# Varying a minibinder against a small secreted protein

The target is a small secreted protein from Micromonosporaceae, possibly one domain of it.

Target sequence: MRSLKAVLGAGVLTAMMATAGCSGSGDAAACESIKTELSSVASKGMQQVSDPQALAKTYTDGAAKVREAGADAGGDVKSAADSLATVMEDFGKTLTAGNGQIPDAGAFSSASVKVTEACS

Starting binder sequence: PSELERRAIKALDEAKSLEEFKELAKRILDEFFEMLDRNGPLKDDEVHVFIIVAPIYLVAKRRQAANN

Predicted structure:
Amino acid sequence: MRSLKAVLGAGVLTAMMATAGCSGSGDAAACESIKTELSSVASKGMQQVSDPQALAKTYTDGAAKVREAGADAGGDVKSAADSLATVMEDFGKTLTAGNGQIPDAGAFSSASVKVTEACS
Amino acid sequence: PSELERRAIKALDEAKSLEEFKELAKRILDEFFEMLDRNGPLKDDEVHVFIIVAPIYLVAKRRQAANN
């Protein structure tokens, strides 16, 4: 009867959390991919500073790739990747929005710290 | 975050007008590009600074142009 194992471990497995205290092998790949995607956004964006619409696309495409990179990771890495992707999407929107809303620098910094903590 | 990233955010928080905001963001980007003259791969803090500051500068520039 294996039901007792499921009962006993449910809270711990749900909190898989602790496995994210150290990046697992799947988390390590996700963390590296997130870093690579951010580097790609910056490298490509440096060539697009005169083209806000192209830069916006680079941000939103990078956001999708960051979210995808975290999709299979442990909960903390996945959550941090989703937060970072959301901020990147917001930054991309500001580049094409007509209202001139200034991007929230602190939001990106907070999301990137969460990634660093989850990946450490 | 890096010292560079923290300085960038602090300077932008101190801006008191749209023109000052744009000018500070431009100055940060100019310093960023001077640092990159070494041509190496982007370091993590350089990646973060660009991602943050480039859109801020471009939005501030566009708003200032719309106000003229």

Nobody has measured binding here; every structure and outcome is a computed prediction.

1. Consider I9->M. The binder's I9, in helix 1, only grazes target A105 and S109. Relative to the starting design, our first running best, predicted affinity is neither raised nor lowered. Methionine settles against A105, but apparently gains little from so small a side chain. We keep I9.

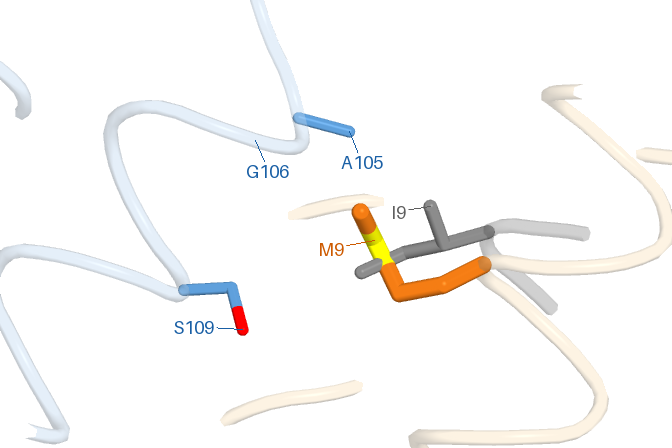
I9->M near target A105, G106 and S109, with the old side chain gray, the new one orange and target residues blue. These views use one predicted model apiece and draw its polar contacts as dashes; the text follows the consensus of the predictions, so the two can differ.

2. In L42->R + F50->M, the binder's loop residue L42 touches target A42 and M46, while F50, in helix 3, covers those plus G45 and V49. Binding after these substitutions is predicted to be far weaker. The variant cannot be placed reliably on the target. Either the added charge or the lost ring could spoil this nonpolar patch, and we take neither.

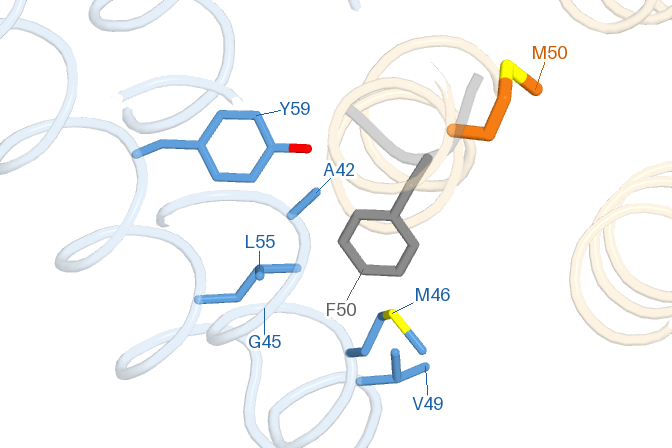
F50->M, laid onto the earlier design's pose, near target A42, G45, M46 and V49.

3. Next is D44->A + I56->L, both in helix 3. D44 forms a salt bridge with target K35, and I56 rests on target I102 and P103. If we apply this pair, modelled binding goes down sharply. No dependable arrangement emerges, so the cause could be the missing charge, the reshaped side chain or both. The running best stands.

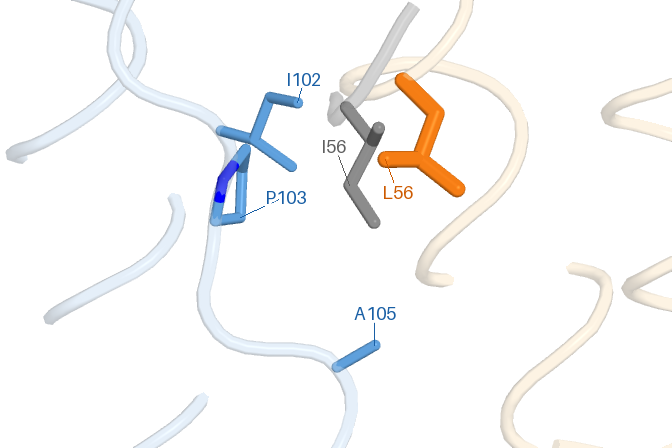
I56->L beside target I102, P103 and A105.

4. F21->L changes a helix 2 residue with no consistent target contact. Here's my read of the prediction: probably a gain in affinity. Leucine reaches target I102, and the binder's I9 now sits against target A105. The smaller side chain may let the binder seat more closely. This variant becomes the running best.

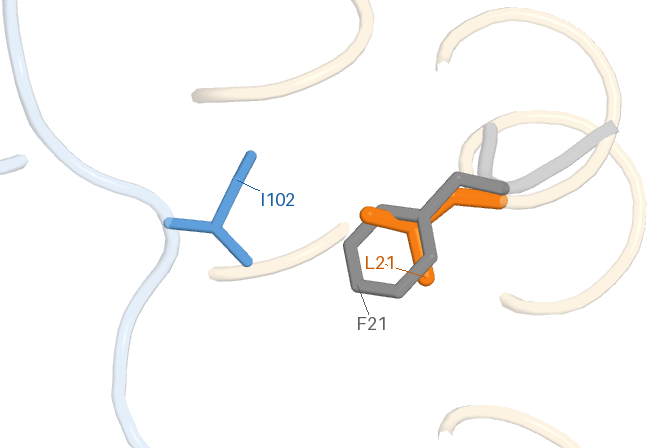
F21->L beside target I102.

5. V59->M replaces a helix 3 valine nestled among target T94, L95, I102 and P103. The predicted interaction with the target suffers. Methionine keeps those neighbours and adds G100, but binder I9 leaves target A105 and binder I56 leaves target I102. The longer chain may prop the surfaces apart, so V59 stays.

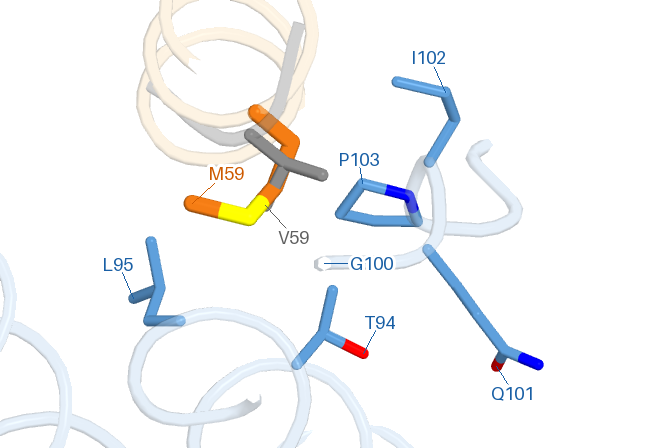
V59->M among target T94, L95, G100, I102 and P103.

6. Now I51->L, in helix 3. I51 meets target L38, V41, Y59 and F108, with a backbone hydrogen bond to Y59. The variant's affinity is estimated to be close to that of the running best. Leucine preserves all this and also touches target A42, suggesting that either branching pattern fits. We keep I51.

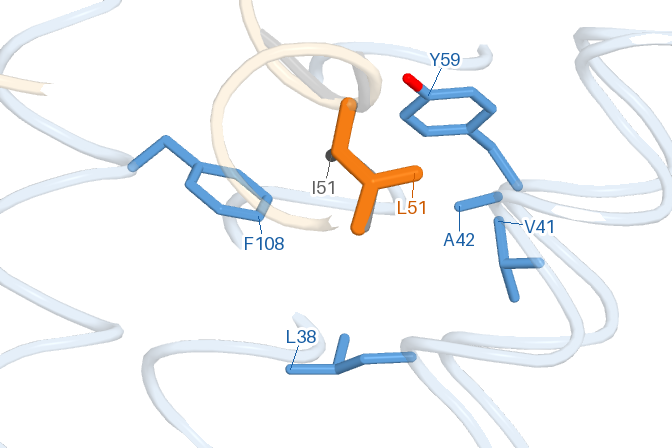
I51->L among target L38, V41, A42, Y59 and F108.

7. Consider P55->I. This helix 3 proline lies against target Y59, F91, L95 and P103. Relative to the running best, predicted affinity is greatly lowered. There is no trustworthy pose to inspect. Proline's compact ring may fit where isoleucine cannot, or it may shape the helix usefully. P55 stays.

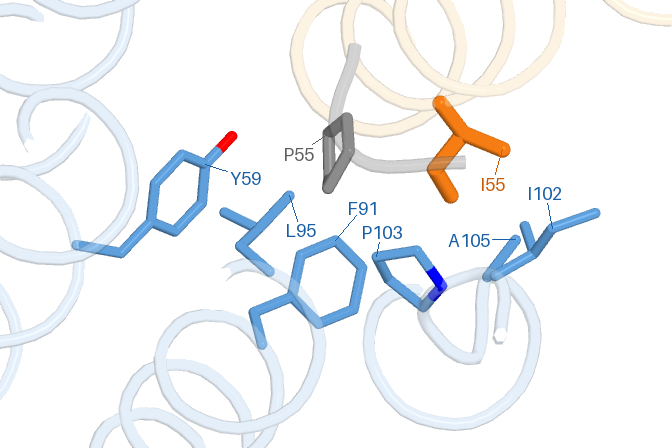
P55->I near target Y59, F91, L95 and P103.

8. I52->V + L58->F alters helix 3, where I52 touches target A105 and F108, and L58 touches target V49 and L95. Computed binding after this pair is weaker. Both positions keep their partners and phenylalanine adds target L55, but binder E5 loses its hydrogen bond to target S109. Redistributing bulk may shift the binder, though we cannot separate the substitutions. Both are dropped.

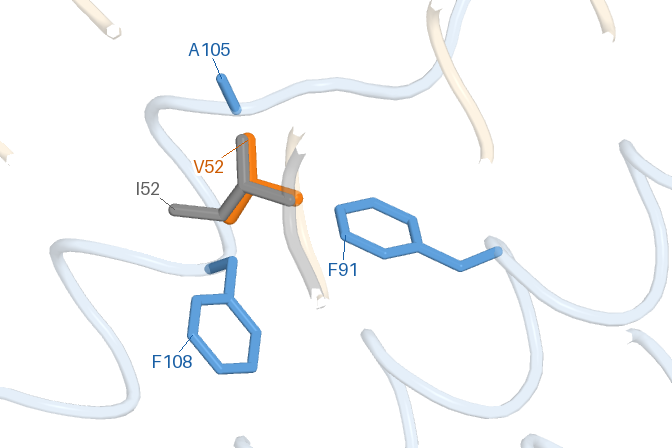
I52->V beside target F91, A105 and F108.

9. P1->Y changes the binder's first residue, which just brushes target S109 and V113. If we apply it, binding is expected to go down. Tyrosine lies more fully on both, while binder I9 loses target A105. Perhaps accommodating the ring displaces helix 1. We keep P1.

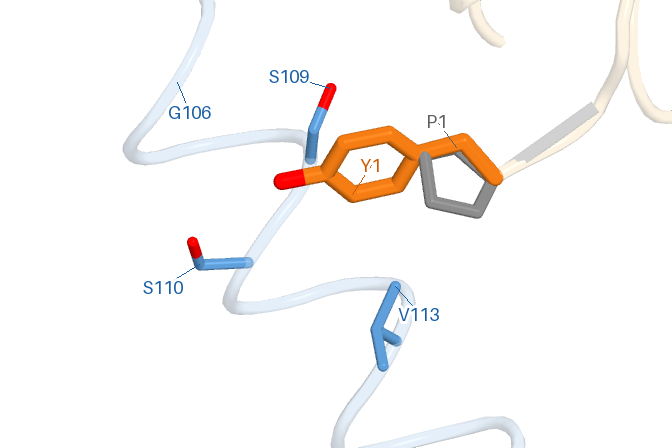
P1->Y near target G106, S109, S110 and V113.

10. Here I56->L comes alone, at the position touching target I102 and P103. My read of the prediction: probably a loss in affinity. Leucine gives up I102 and only skims P103, although binder L12 picks up target A105. Isoleucine's shape seems to fit better, and it stays. The larger drop in round 3 suggests that D44->A also costs something, though the backgrounds differ.

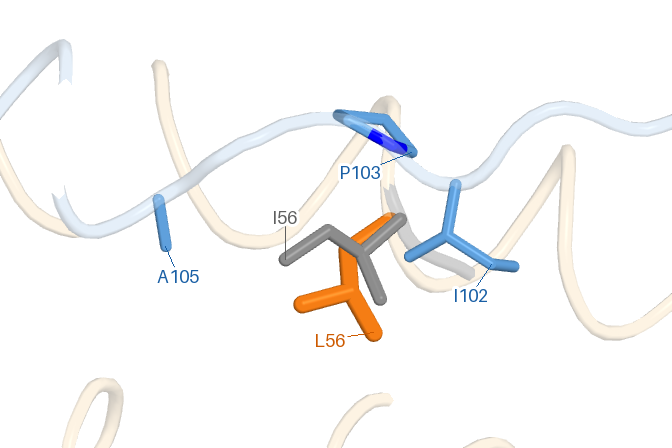
I56->L with target I102, P103 and A105.

11. In F33->M + I51->V, helix 2's F33 leans on target M46, while I51 meets target L38, V41, Y59 and F108. The modelled interaction is essentially unaffected. Methionine holds M46; valine loses L38 and V41 but retains F108, Y59 and the backbone hydrogen bond. Both sites appear to tolerate other nonpolar residues. Neither substitution is carried forward.

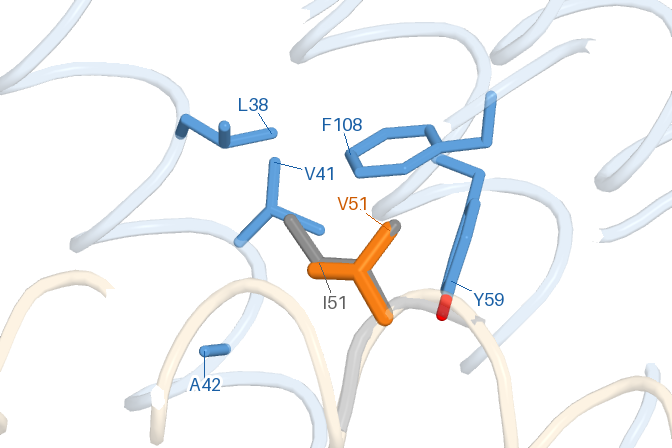
I51->V among target L38, V41, A42, Y59 and F108.

12. L24->R puts a charge on helix 2, at a position without lasting target contact. The variant's affinity is estimated to be higher than that of the running best. Arginine makes no steady contact either, so the contacts don't explain this. It may simply suit a solvent-facing site. We carry R24 forward.

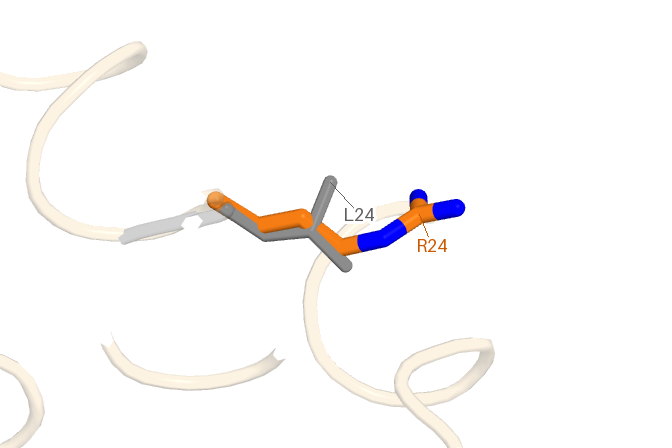
L24->R, with no target residue close enough to draw.

13. Consider F50->Q, which replaces the ring spanning target A42, G45, M46 and V49. Relative to the running best, computed affinity is lowered steeply. The binder finds no reliable placement. Glycine's lack of a side chain probably leaves a shallow hollow that a flat ring fills better than a flexible, polar glutamine. That would fit round 2 as well. F50 stays.

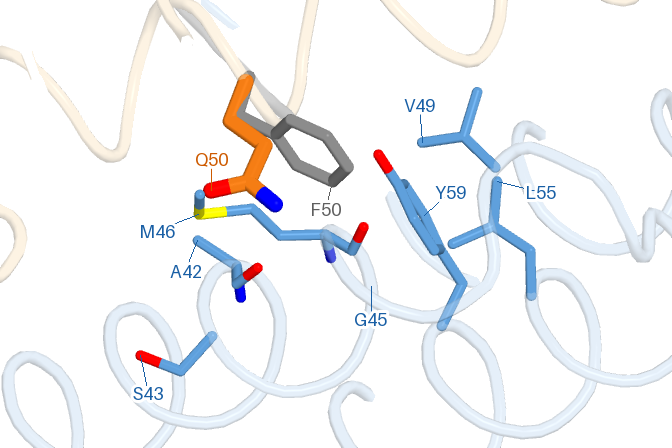
F50->Q, laid onto the earlier design's pose, near target A42, G45, M46 and V49.

14. F32->L + L36->R changes helix 2 residues that both touch target M46. Binding after this pair is predicted to be stronger. L32 nearly withdraws from M46, while R36 stays against it. Binder F33 gains target V49, and binder L42 loses target A42. Arginine's hydrocarbon stem may stand in for leucine as the helix resettles, but neither substitution can claim the credit alone. Both join the running best.

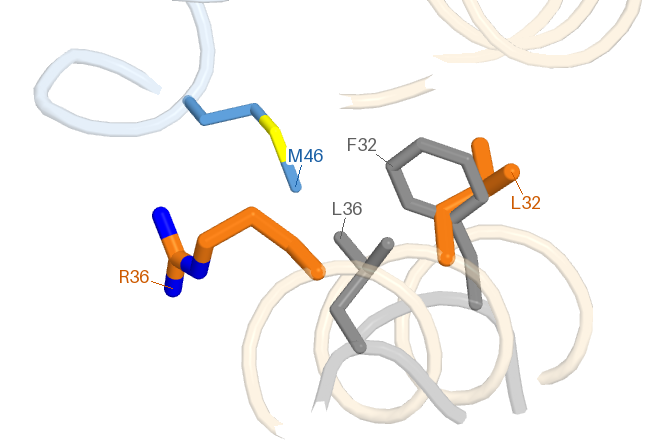
F32->L + L36->R beside target M46.

15. R63->E reverses a charge late in helix 3, where R63 touches target G100 and hydrogen bonds to its backbone. If we apply it, predicted binding stays flat. Glutamate keeps both interactions, so the charge seems unimportant. Nearby, binder V59 trades target G100 for L95, and binder R62 loses its bond to the backbone of target A97. We keep R63.

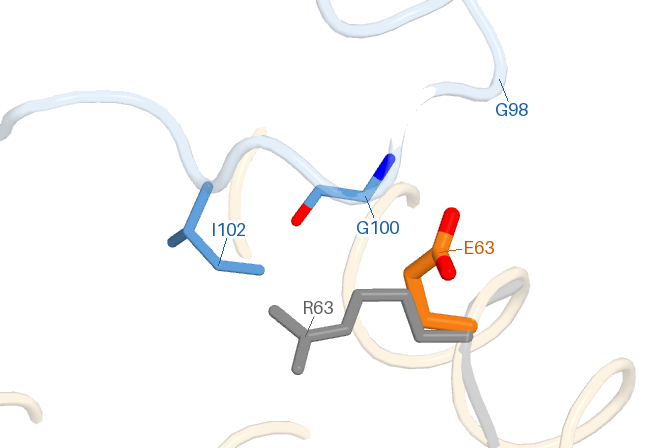
R63->E near target G98, G100 and I102.

16. Take F33->V + P55->M. F33 now touches target M46 and V49, and P55 touches target Y59, F91, L95 and P103. My read of the modelling: probably a loss in affinity. Valine loses V49, while methionine keeps proline's partners. Binder I51 and L58 gain target F91 and L55 respectively, but binder I56 leaves target P103, and V59 leaves target T94 and G100. Helix 3 may be shifting, though either substitution could be responsible. We take neither.

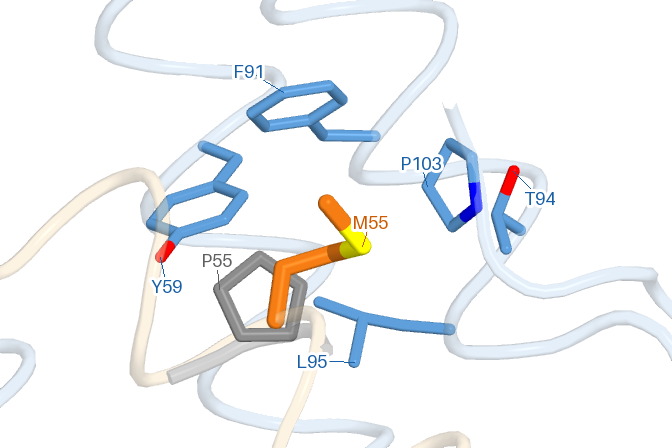
P55->M among target Y59, F91, T94, L95 and P103.

17. L21->M revisits the helix 2 position resting on target I102. The predicted interaction is unaffected. Methionine makes the same contact, suggesting that a medium-sized nonpolar chain is enough here. L21 stays.

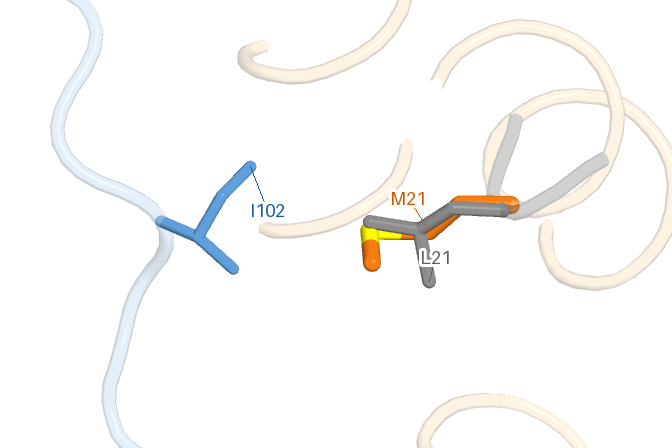
L21->M beside target I102.

18. A54->F + P55->Y puts adjacent aromatic rings on helix 3. A54 lightly brushes target L55 and Y59, while P55 sits against target Y59, F91, L95 and P103. The variant's affinity is estimated to be far lower than that of the running best. No credible pose results. Crowding is plausible, since every variant with a larger residue replacing P55 fares worse, but F54 may contribute. Both are dropped.

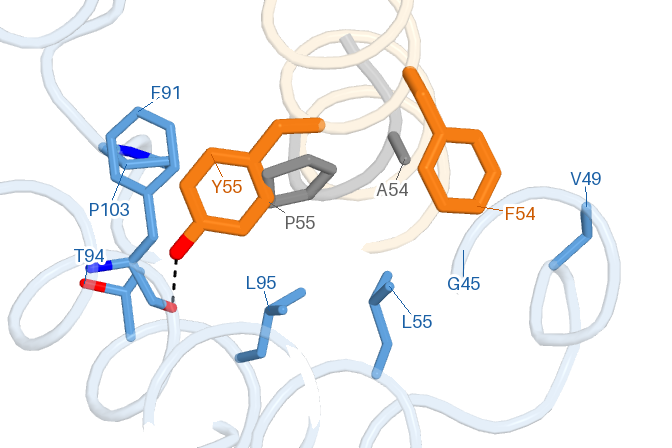
A54->F + P55->Y near target V49, L55, F91, L95 and P103.

19. Consider H48->N, at a helix 3 histidine lying against target F108. Relative to the running best, predicted affinity is neither raised nor lowered. Asparagine keeps F108 and adds a hydrogen bond to target S112, which may only repay the cost of shedding water. We keep H48.

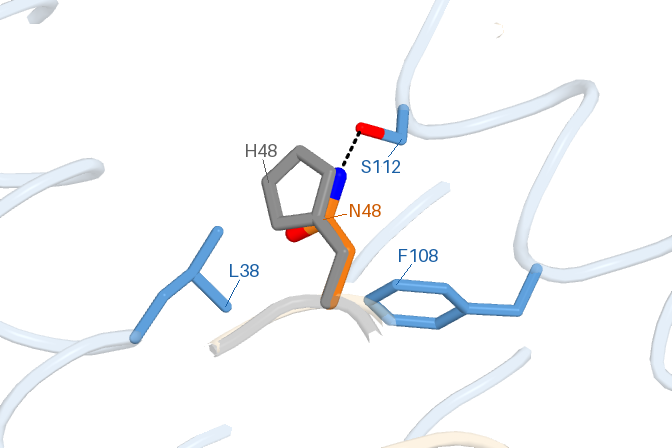
H48->N near target L38, F108 and S112.

The best design overall is the one from round 14, carrying F21->L + L24->R + F32->L + L36->R. It ranks far above the start in the predictions, and its interface is modelled with confidence.

Final binder sequence: PSELERRAIKALDEAKSLEELKERAKRILDELFEMRDRNGPLKDDEVHVFIIVAPIYLVAKRRQAANN

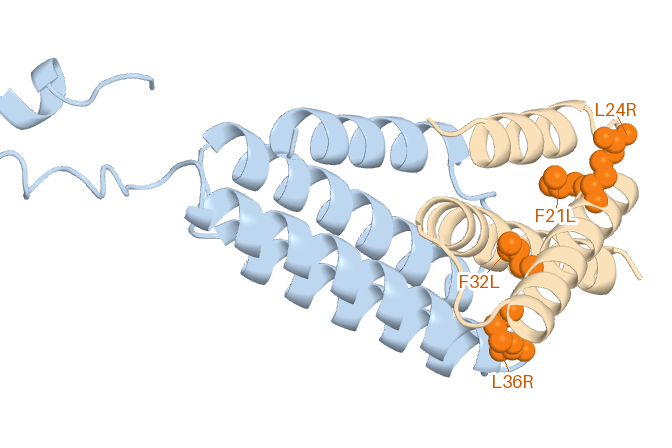
The whole final complex, with the target pale blue, the binder pale orange and side chains that differ from the start as orange spheres.

So what does this target want? The predictions favor a closely fitting nonpolar face on the binder's helix 3: an aromatic F50 over target G45 and M46, a compact P55 against target Y59 and F91, and the beta-branched I56 and V59 beside target I102 and P103. Binder position 51 is more forgiving, accepting leucine or valine. Around the rim, the best design keeps D44 paired with target K35, E5 bonded to target S109, and R62 and R63 bonded to the target's backbone, though glutamate also serves at 63.

On helix 2, the predictions favor leucine or methionine at 21, arginine at 24, and L32 together with R36, while a nonpolar residue at 33 covers target M46. They argue against a polar residue at binder position 50, leucine at 56, and extra bulk at 1, 55 or 59, where a new local contact can come at the expense of the fit elsewhere.